Target, a helix-turn-helix domain-containing protein from Nitrososphaerota: MGMLLPSEVESKALLPALRAVIVNLLVKKYELPQRRVAEALGITQPAVSNYLRMVRGKMRFLSENNVVQEVAEEIAKAIVEGEKEERIRGMLQAALVRLRRERVLCIAHKTLEPVLDVDSCHICD
Starting design, an antibody Fv with VH and VL chains: VH: EVQLVQSGPELKKPGASVKVSCKASGYTFTEGIMNWVRQAPGQGLEWMGWIDTETGKPTYADDFKGRFVFSLDTSVSTAYLQISSLKAEDTAVYYCERLDWDYNWGQGTLVTVSS VL: DIQVTQSPSSLSASVGDRVTITCITSTDNVIFHNWYQQKPGKVPKLLISGVRFLEPGVPSRFSGSGSGTDFTLTISSLQPEDVATYYCLQKYENSKTFGQGTKVEIK

This is the structural model for those sequences.
């Protein structure tokens, strides 16, 4: 029995996981300094540090999801190539739409509310 | 300022071992990677590999698989490069380079291998 | 295994000259391409990251360009303080390779 709305699951689990994967890619794969990562994503340096830790924590299986990885890579590459902040923001929004359609939001929902029957639930679609 | 301070110069004989240290003064040692770069006298830069400072997992360039070992001691925010079975051709300056808030290079450690 | 050809190996130019250094990679799938400056007796310094992005404090006479396999560092008007050896660096998969270096001198 779920108490969270899709938008709450998105903000509490999915978006942070997506950002954590993006930050991890930028720092470790693309080797950008944390200063440039913070600037590109419009977040604080402490937030960059928090996202770097988050990818290995409780949300790791969500961060390791193939679709999350794929959309995060697209966004990370766009950031490295110098895309405008407005374009990056749009890509984040499109990524969330795709992750919902691919039922990744439902997986994130189960993480927050373990008793949820993900196989039968379509409220996050 | 973030600083990478490396151990002092080493003079070694062929067949010996050496361990170069690279101490990071800063807050978040475990949130990035540490690269190792070699420069033989009068020669160019060679990337040797890197170590993930969170997991301790090293990655070595092809030419540096074997006698070269990267390791960490996170309790003192220090990365190590160990070279075993030293050869004269290992004579070089060894740099650590850390990706933190900004790019930062250690001052280099000269390792001289001569009989 | 990525191969990198940096050219020229050395050059000598006058103050004010336009200088061009080129790196050609054996693959077009590089993850990133950086340029470093190493002045005599100094540690290397990152000038340009991600092909074209100048690092803070780097003079605007430095620029980077390129795509695919061909990458270029340009100094639009060479200055005496630009005497150095320049290296490209690229990453492919989990491996990185420096170019051989270009020693830049003033005539």
């Amino acid at each position: 029995m779920g108490m969270l709305l899709p938008s709450e699951v998105e903000s509490k689990a999915l978006l942070p996981a997506l950002r954590a994967v993006i930050v991890n890619l930028l720092v470790k794969k693309y080797e950008l300094p944390q200063r440039r990562v913070a600037e590109a994503l419009g977040i604080t340096q402490p937030a960059v540090s928090n996202y770097l830790r988050m990818v290995r924590g409780k949300m790791r299986f969500l961060s390791e999801n193939n679709v999350v990885q794929e959309v995060a890579e697209e966004i990370a590459k766009a950031i490295v190539e110098g895309e405008k902040e407005e374009r990056i923001r749009g890509m984040l929004q499109a990524a969330l739409v795709r992750l919902r359609r691919e039922r990744v939001l439902c997986i994130a929902h189960k993480t927050l509310e373990p008793v949820l029957d993900v196989d039968s639930c379509h409220i996050c679609d | 300022e973030v600083q990478l301070v490396q151990s002092g110069p080493e003079l070694k004989k062929p067949g010996a071992s050496v361990k170069v240290s690279c101490k990071a003064s800063g807050y978040t040692f475990t949130e990035g990677i540490m690269n190792w770069v070699r420069q033989a006298p009068g020669q160019g830069l060679e990337w040797m590999g890197w170590i993930d400072t969170e997991t301790g997992k090293p990655t070595y360039a092809d030419d540096f698989k074997g006698r070269f070992v990267f390791s960490l001691d996170t309790s003192v925010s220090t990365a190590y490069l160990q070279i075993s079975s030293l050869k004269a051709e290992d004579t070089a300056v060894y740099y650590c380079e850390r990706l933190d808030w900004d790019y930062n290079w250690g001052q280099g450690t000269l390792v001289t291998v001569s009989s | 295994d990525i191969q990198v050809t940096q050219s020229p190996s050395s050059l000598s130019a006058s103050v004010g000259d336009r200088v061009t250094i080129t790196c050609i990679t054996s693959t077009d799938n590089v993850i990133f391409h950086n340029w470093y400056q190493q002045k005599p007796g100094k540690v290397p310094k990152l000038l340009i990251s991600g092909v074209r992005f100048l690092e803070p404090g780097v003079p605007s006479r430095f620029s980077g360009s390129g795509s695919g396999t061909d990458f270029t560092l340009t100094i639009s008007s060479l200055q005496p303080e630009d005497v150095a050896t320049y290296y490209c660096l690229q990453k492919y998969e989990n491996s990185k390779t420096f170019g051989q270096g270009t020693k830049v001198e003033i005539k």

Helix-turn-helix domains are best known for binding DNA. The site on this one was a largely basic surface. Its helices supplied Lys28, Lys29, Tyr30, Gln34, Arg35, Arg36, Gln45, Ser49, Leu52, Arg53 and Arg56, and a loop supplied Glu31, Leu32 and Pro33. Glu81 and Gly82 lay at one edge.

VH brought acids to the basic residues and a greasy, aromatic CDR-H3 to the loop. VL set Ile31 and Phe32 near target Tyr30, and Lys91 and Lys96 near target Glu31. Antibody residues are numbered straight along each chain.

Every structure and every verdict on binding here was computed; none was measured.

## Step 1: VH 31 and 57

The first swaps were VH p.Glu31His, in CDR-H1, and VH p.Lys57Glu, in CDR-H2. Glu31 had hydrogen-bonded to target Ser49 and formed a salt bridge with Arg53; Lys57 had no steady contact. The pair was predicted to bind about as well as the starting design, which stayed the current lead. His31 lay against target Leu52 and Arg53, and Glu57 touched nothing steadily. Perhaps the new packing offset the lost charge pairing.

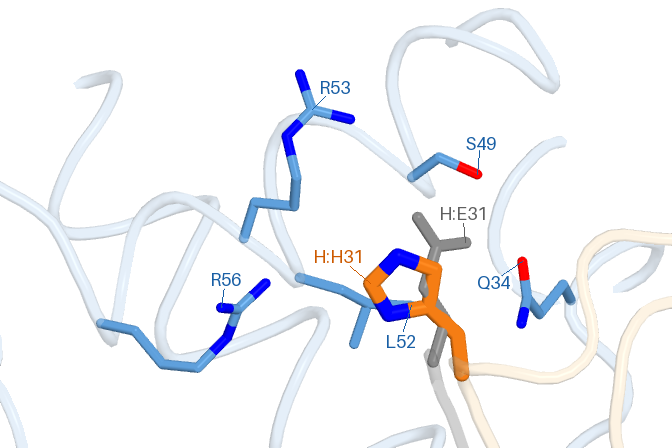
VH p.Glu31His, with the old side chain gray, the new one orange, and target Ser49, Leu52 and Arg53 among the residues in blue. Throughout, dashed lines are the polar contacts of just the one model drawn; the text goes by what most predictions agree on, which may be fewer bonds.

## Step 2: VH 99 and 101

Two CDR-H3 swaps came next, VH p.Leu99Glu and VH p.Trp101Asn. Leu99 had rested on target Glu31, Leu32 and Pro33, while Trp101 had covered Gln34, Arg35 and Gln45. This version was predicted to bind much worse, so the lead was kept. The model offered no placement it trusted, which leaves no new contacts to read. One plausible reason is that Glu99 put a second acid beside target Glu31.

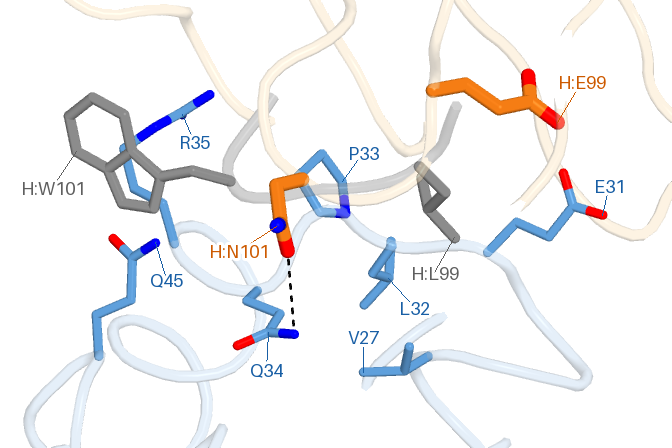
VH p.Leu99Glu and p.Trp101Asn beside target Glu31, Leu32, Pro33, Gln34, Arg35 and Gln45.

## Step 3: VH 54 and VL 49

VH p.Glu54Met, in CDR-H2, was joined by VL p.Ser49Gly, in the framework. Glu54 had made salt bridges with target Lys28 and Arg56, and Ser49 had hydrogen-bonded to Arg36. Predicted binding was about the same, and the lead did not change. Met54 lay against target Leu52, Arg53 and Arg56; Gly49 had no steady contact. Greasy contact may have made up for the missing charge.

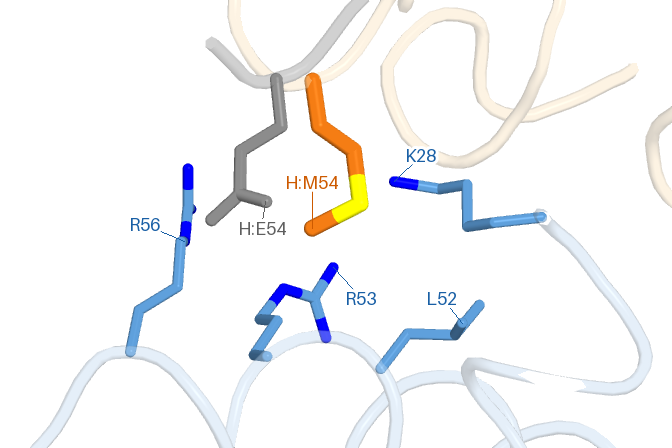
VH p.Glu54Met near target Lys28, Leu52, Arg53 and Arg56.

## Step 4: VH 54, VL 31 and VL 32

Here VH p.Glu54Ile was combined with two CDR-L1 swaps, VL p.Ile31Val and VL p.Phe32Tyr. Glu54 still had its salt bridges to target Lys28 and Arg56. Ile31 sat on Lys29 and Tyr30, and Phe32 on Tyr30 and Glu31. The trio was predicted to bind worse, and the lead stood. Ile54 kept only packing on Arg56. Val31 held its old contacts, and Tyr32 added a hydrogen bond to target Glu31. Losing the acid at 54 may have contributed, but the three swaps cannot be separated.

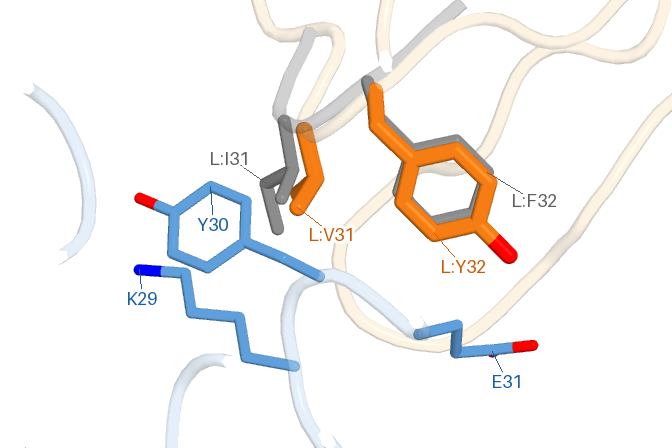
VL p.Ile31Val and p.Phe32Tyr beside target Lys29, Tyr30 and Glu31.

## Step 5: VH 103 and VL 32

VH p.Tyr103Ile, in CDR-H3, came with VL p.Phe32Leu. The side chain of Tyr103 had hydrogen-bonded to the backbone of target Glu31 and packed on Pro33; Phe32 had covered Tyr30 and Glu31. Much worse binding was predicted, and the lead was retained. Ile103 lost steady contact altogether, and Leu32 kept only Glu31. Both swaps removed an aromatic ring, a likely cost, though its share at each position is unknown.

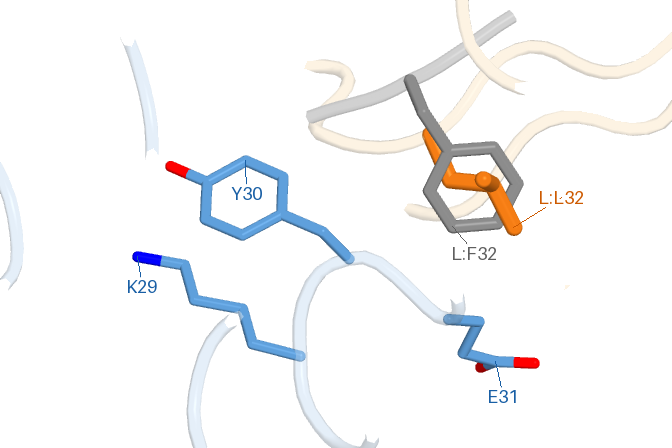
VL p.Phe32Leu near target Lys29, Tyr30 and Glu31.

## Step 6: VH 29, 101 and 103

Three VH swaps went in together: p.Phe29Ser in CDR-H1, and p.Trp101Tyr and p.Tyr103Phe in CDR-H3. Phe29 had no steady contact, Trp101 covered target Gln34, Arg35 and Gln45, and Tyr103 touched Glu31 and Pro33. The set was predicted to bind better and became the current lead. Ser29 only grazed the target. Tyr101 paired backbone to backbone with Gln34 and Arg35 and packed on Arg35 and Gln45, while Phe103 stayed on Pro33. Both CDR-H3 swaps kept an aromatic ring, but several contacts elsewhere were lost, so the contacts do not fully explain the gain.

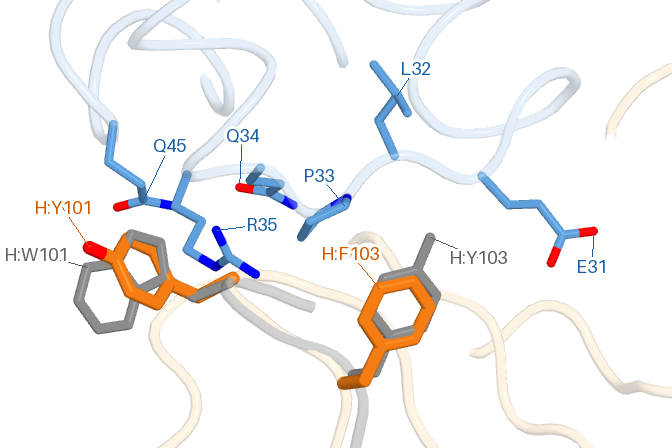
VH p.Trp101Tyr and p.Tyr103Phe around target Pro33, Gln34, Arg35 and Gln45.

## Step 7: VL 31 and 53

VL p.Ile31Val returned, now with VL p.Phe53Tyr in CDR-L2. Ile31 packed on target Lys29 and Tyr30, and Phe53 brushed Val80, Glu81 and Gly82. Together they were predicted to bind worse than the new lead, which remained in place. Val31 kept its neighbors, whereas Tyr53 settled on Arg36. Leaving the Glu81 edge may have hurt, though valine's smaller side chain could also have played a part.

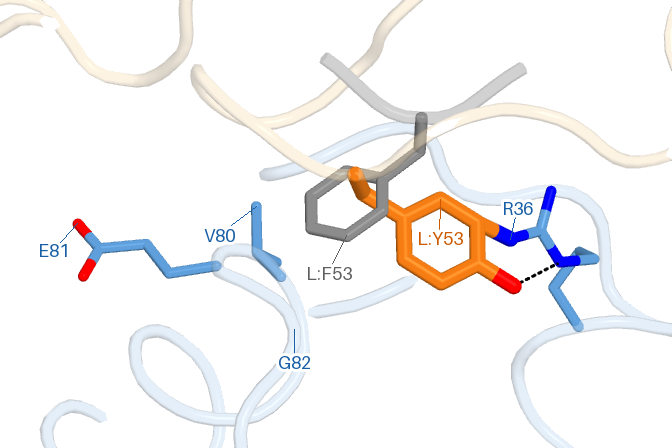
VL p.Phe53Tyr with target Arg36, Val80, Glu81 and Gly82.

## Step 8: VH 28, 52 and 54

The swaps were VH p.Thr28His in CDR-H1, with p.Asp52Gln and p.Glu54Gln in CDR-H2. Thr28 had no steady contact, Asp52 formed a salt bridge with target Lys28, and Glu54 now only grazed Arg56. Predicted binding was roughly unchanged, and the lead carried on. Gln52 and His28 had no steady contact, and Gln54 still skimmed Arg56. Glutamine is uncharged, so the salt bridge was gone, yet its loss seemed to cost little in this combination.

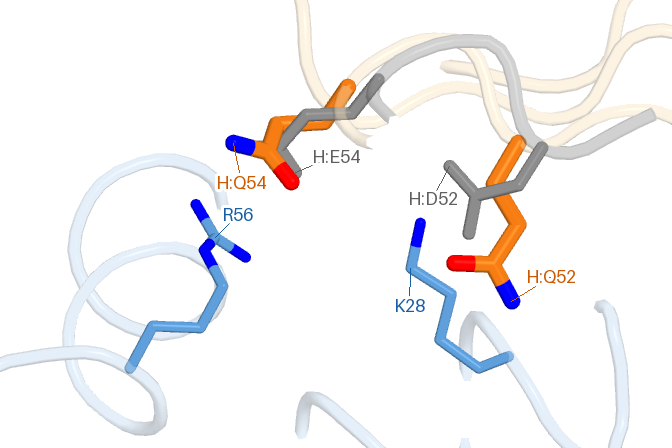
VH p.Asp52Gln and p.Glu54Gln near target Lys28 and Arg56.

## Step 9: VH 101, VH 102 and VL 53

VH p.Tyr101Glu and p.Asp102Ser, both in CDR-H3, were tried with VL p.Phe53Ile. Tyr101 bonded through its backbone to target Gln34 and Arg35 and packed on Arg35 and Gln45. Asp102 had a salt bridge with Arg35, and Phe53 brushed the Glu81 edge. The result was predicted to bind much worse, and the lead held. Glu101 and Ser102 made only glancing contact, and Ile53 moved onto Arg36. Losing the ring at 101 and the acid at 102 probably both mattered.

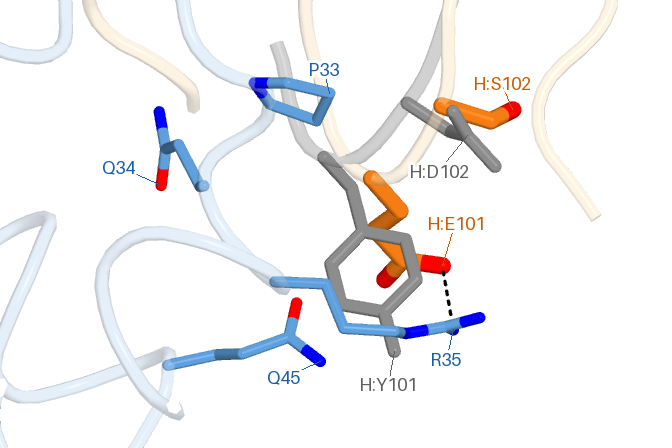
VH p.Tyr101Glu and p.Asp102Ser beside target Pro33, Gln34, Arg35 and Gln45.

## Step 10: VH 30 and 31

Two neighbors in CDR-H1 changed, VH p.Thr30Glu and VH p.Glu31His. Thr30 had no steady contact; Glu31 now packed on target Leu52 and formed a salt bridge with Arg56. This pair was predicted to bind better and became the current lead. Glu30 made a salt bridge with Arg53. His31 packed on Ser49 and Leu52, and its backbone hydrogen-bonded to Gln34. The likely benefit was an acid facing arginine from position 30 while histidine filled 31, although the two were not tested apart on this lead.

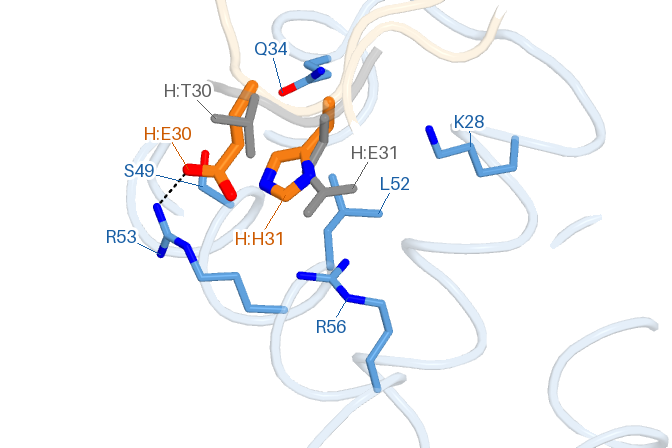
VH p.Thr30Glu and p.Glu31His near target Gln34, Ser49, Leu52, Arg53 and Arg56.

## Step 11: VH 33 and VL 31

Both swaps turned isoleucine into leucine: VH p.Ile33Leu in CDR-H1 and VL p.Ile31Leu in CDR-L1. VH Ile33 packed on target Glu31, and VL Ile31 on Lys29 and Tyr30. Worse binding was predicted, leaving the lead untouched. Each leucine kept its predecessor's contacts, but VL Phe32 lost its packing on Tyr30. Leucine's different shape may have disturbed the fit; the contacts say little more.

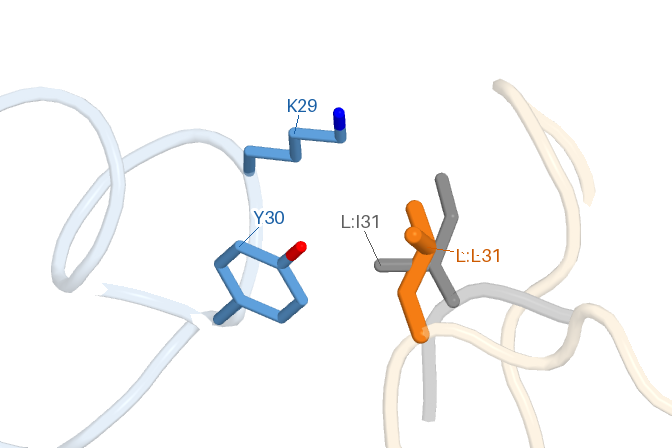
VL p.Ile31Leu against target Lys29 and Tyr30.

## Step 12: VH 31, VH 99 and VL 49

VH p.His31Arg, VH p.Leu99Tyr and VL p.Ser49Arg were combined. His31 held target Gln34, Ser49 and Leu52, Leu99 covered Glu31, Leu32 and Pro33, and VL Ser49 grazed Arg36. The trio was predicted to bind worse, so the lead stayed. Arg31 came close to target Arg53, VL Arg49 sat close to Arg36, and Tyr99 only skimmed the loop. Like charges facing each other are a likely part of the cost.

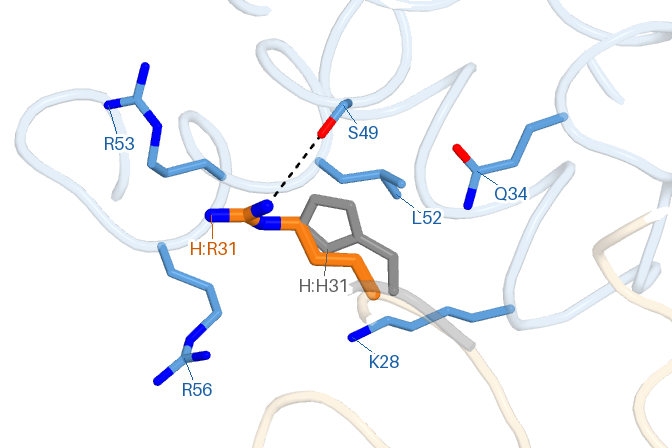
VH p.His31Arg among target Gln34, Ser49, Leu52, Arg53 and Arg56.

## Step 13: VH 32 and VL 49

VH p.Gly32Asp, in CDR-H1, was paired with VL p.Ser49Glu. Gly32 brushed target Lys28, and Ser49 grazed Arg36. This design was predicted to bind much worse, and the lead was unchanged. The model could not place it with confidence. Both new acids were near basic residues, so charge alone does not explain the drop; the added bulk at glycine may have been a problem.

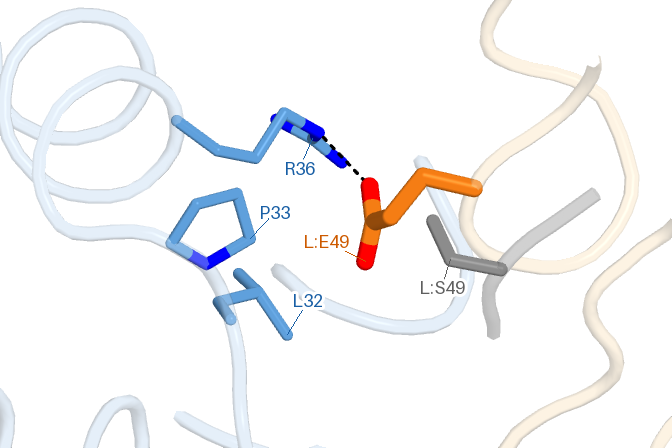
VL p.Ser49Glu near target Leu32, Pro33 and Arg36.

## Step 14: VH 100 and VL 49

VH p.Asp100Leu, in CDR-H3, came with VL p.Ser49Thr. Asp100 paired with target Gln34 backbone to backbone; Ser49 still grazed Arg36. Binding was predicted to be much worse, and the lead survived. Leu100 merely skimmed Pro33 and Gln34, while Thr49 gained a hydrogen bond to Arg36. The backbone bonds of VH His31 and Tyr101 to Gln34 also vanished, and that combined loss is the likeliest reason.

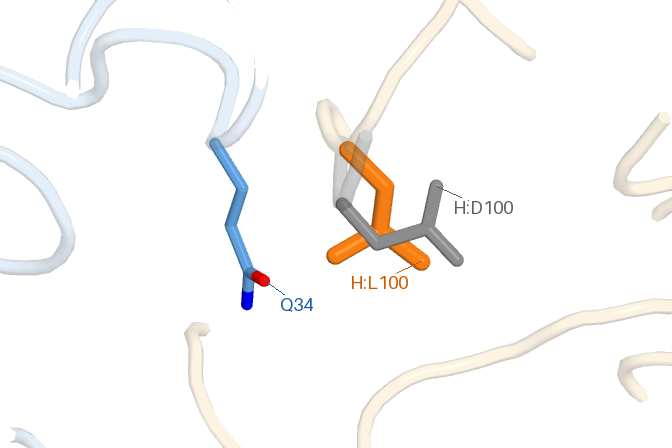
VH p.Asp100Leu beside target Gln34.

## Step 15: VH 28 and 101

VH p.Thr28Val was joined by VH p.Tyr101Asp. Thr28 had no steady contact, while Tyr101 bonded through its backbone to target Gln34 and Arg35 and packed on Gln45. The pair was predicted to bind much worse, and the lead was kept. Val28 still touched nothing steadily. Asp101 retained a backbone bond to Arg35 but lost Gln45, probably because a small acid cannot replace an aromatic ring there.

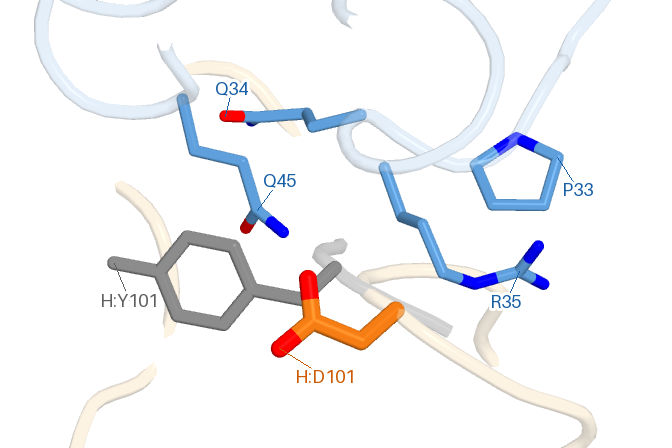
VH p.Tyr101Asp near target Pro33, Gln34, Arg35 and Gln45.

## Step 16: VH 99 and 101

VH p.Leu99Lys and VH p.Tyr101Gln altered CDR-H3 together. Leu99 covered target Glu31, Leu32 and Pro33, and Tyr101 kept its contacts with Gln34, Arg35 and Gln45. Much worse binding was predicted, with no change of lead. Lys99 gained a salt bridge with Glu31 but left Leu32 and Pro33, and Gln101 made only passing contact. The new charge pair apparently did not repay the lost greasy and aromatic surface.

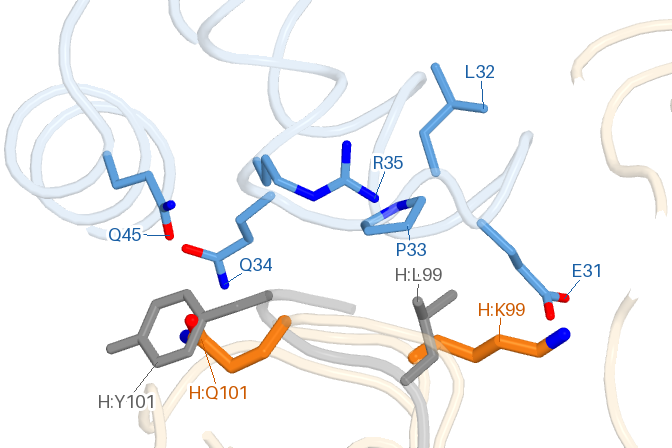
VH p.Leu99Lys and p.Tyr101Gln around target Glu31, Leu32, Pro33, Gln34, Arg35 and Gln45.

## Step 17: VH 29, VH 99 and VL 32

The swaps were VH p.Ser29Asn, VH p.Leu99Met and VL p.Phe32Ile. Ser29 hydrogen-bonded to target Gln34, Leu99 covered Glu31, Leu32 and Pro33, and Phe32 packed on Tyr30 and Glu31. The trio was predicted to bind worse, and the lead remained. Asn29 added a bond to Ser49, and Met99 and Ile32 kept their predecessors' contacts. The backbone bond from His31 to Gln34 was lost, as was one from VL Lys91 to the backbone of Lys28. Those losses may matter, but they do not settle the cause.

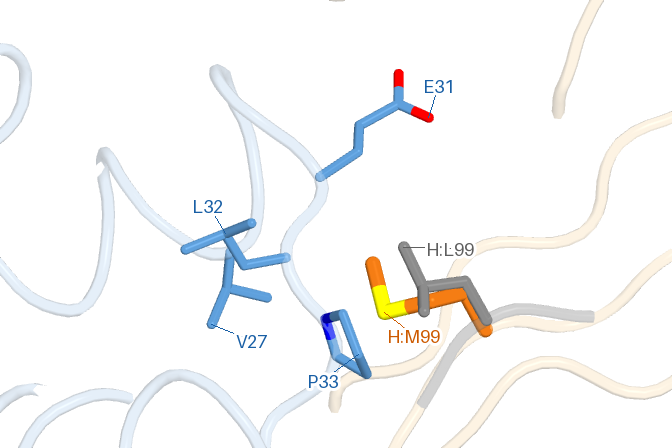
VH p.Leu99Met beside target Val27, Glu31, Leu32 and Pro33.

## Where the design ended

The best design overall was the lead from step 10: VH: EVQLVQSGPELKKPGASVKVSCKASGYTSEHGIMNWVRQAPGQGLEWMGWIDTETGKPTYADDFKGRFVFSLDTSVSTAYLQISSLKAEDTAVYYCERLDYDFNWGQGTLVTVSS VL: DIQVTQSPSSLSASVGDRVTITCITSTDNVIFHNWYQQKPGKVPKLLISGVRFLEPGVPSRFSGSGSGTDFTLTISSLQPEDVATYYCLQKYENSKTFGQGTKVEIK

It carried VH p.Phe29Ser, p.Thr30Glu, p.Glu31His, p.Trp101Tyr and p.Tyr103Phe. It was predicted to bind better than the starting design, with moderate confidence in its interface.

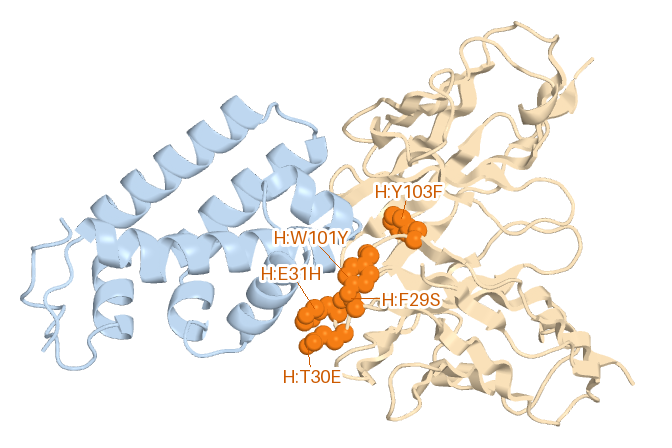
The whole final complex, target pale blue and binder pale orange, with the side chains that differ from the start as orange spheres.

## What this target wants

The predictions favored a CDR-H3 that was greasy and aromatic where it met the target. Position 101 wanted tyrosine or tryptophan over Gln34, Arg35 and Gln45; designs with Asn, Glu, Asp or Gln there all fell far behind, though always with another swap. Position 99 favored leucine against Leu32 and Pro33, and charged residues appeared only in the much worse designs. Position 103 suited tyrosine or phenylalanine, and Asp100 was best left alone.

In CDR-H1, the favored pairing was Glu30 facing Arg53 with His31 beside Ser49 and Leu52. Arginine at 31 is best avoided near Arg53, and Gly32 is a risky place to add a side chain. In CDR-H2, positions 52 and 54 looked tolerant: losing their acids was not always costly.

On VL, the predictions favored keeping Ile31 and Phe32 against Lys29, Tyr30 and Glu31, and Phe53 at the Glu81 edge. Every design that changed them ranked lower, but never through a single swap. VL Lys91 and Lys96, which pair with target Glu31, were never varied, so their importance is only inferred from their contacts.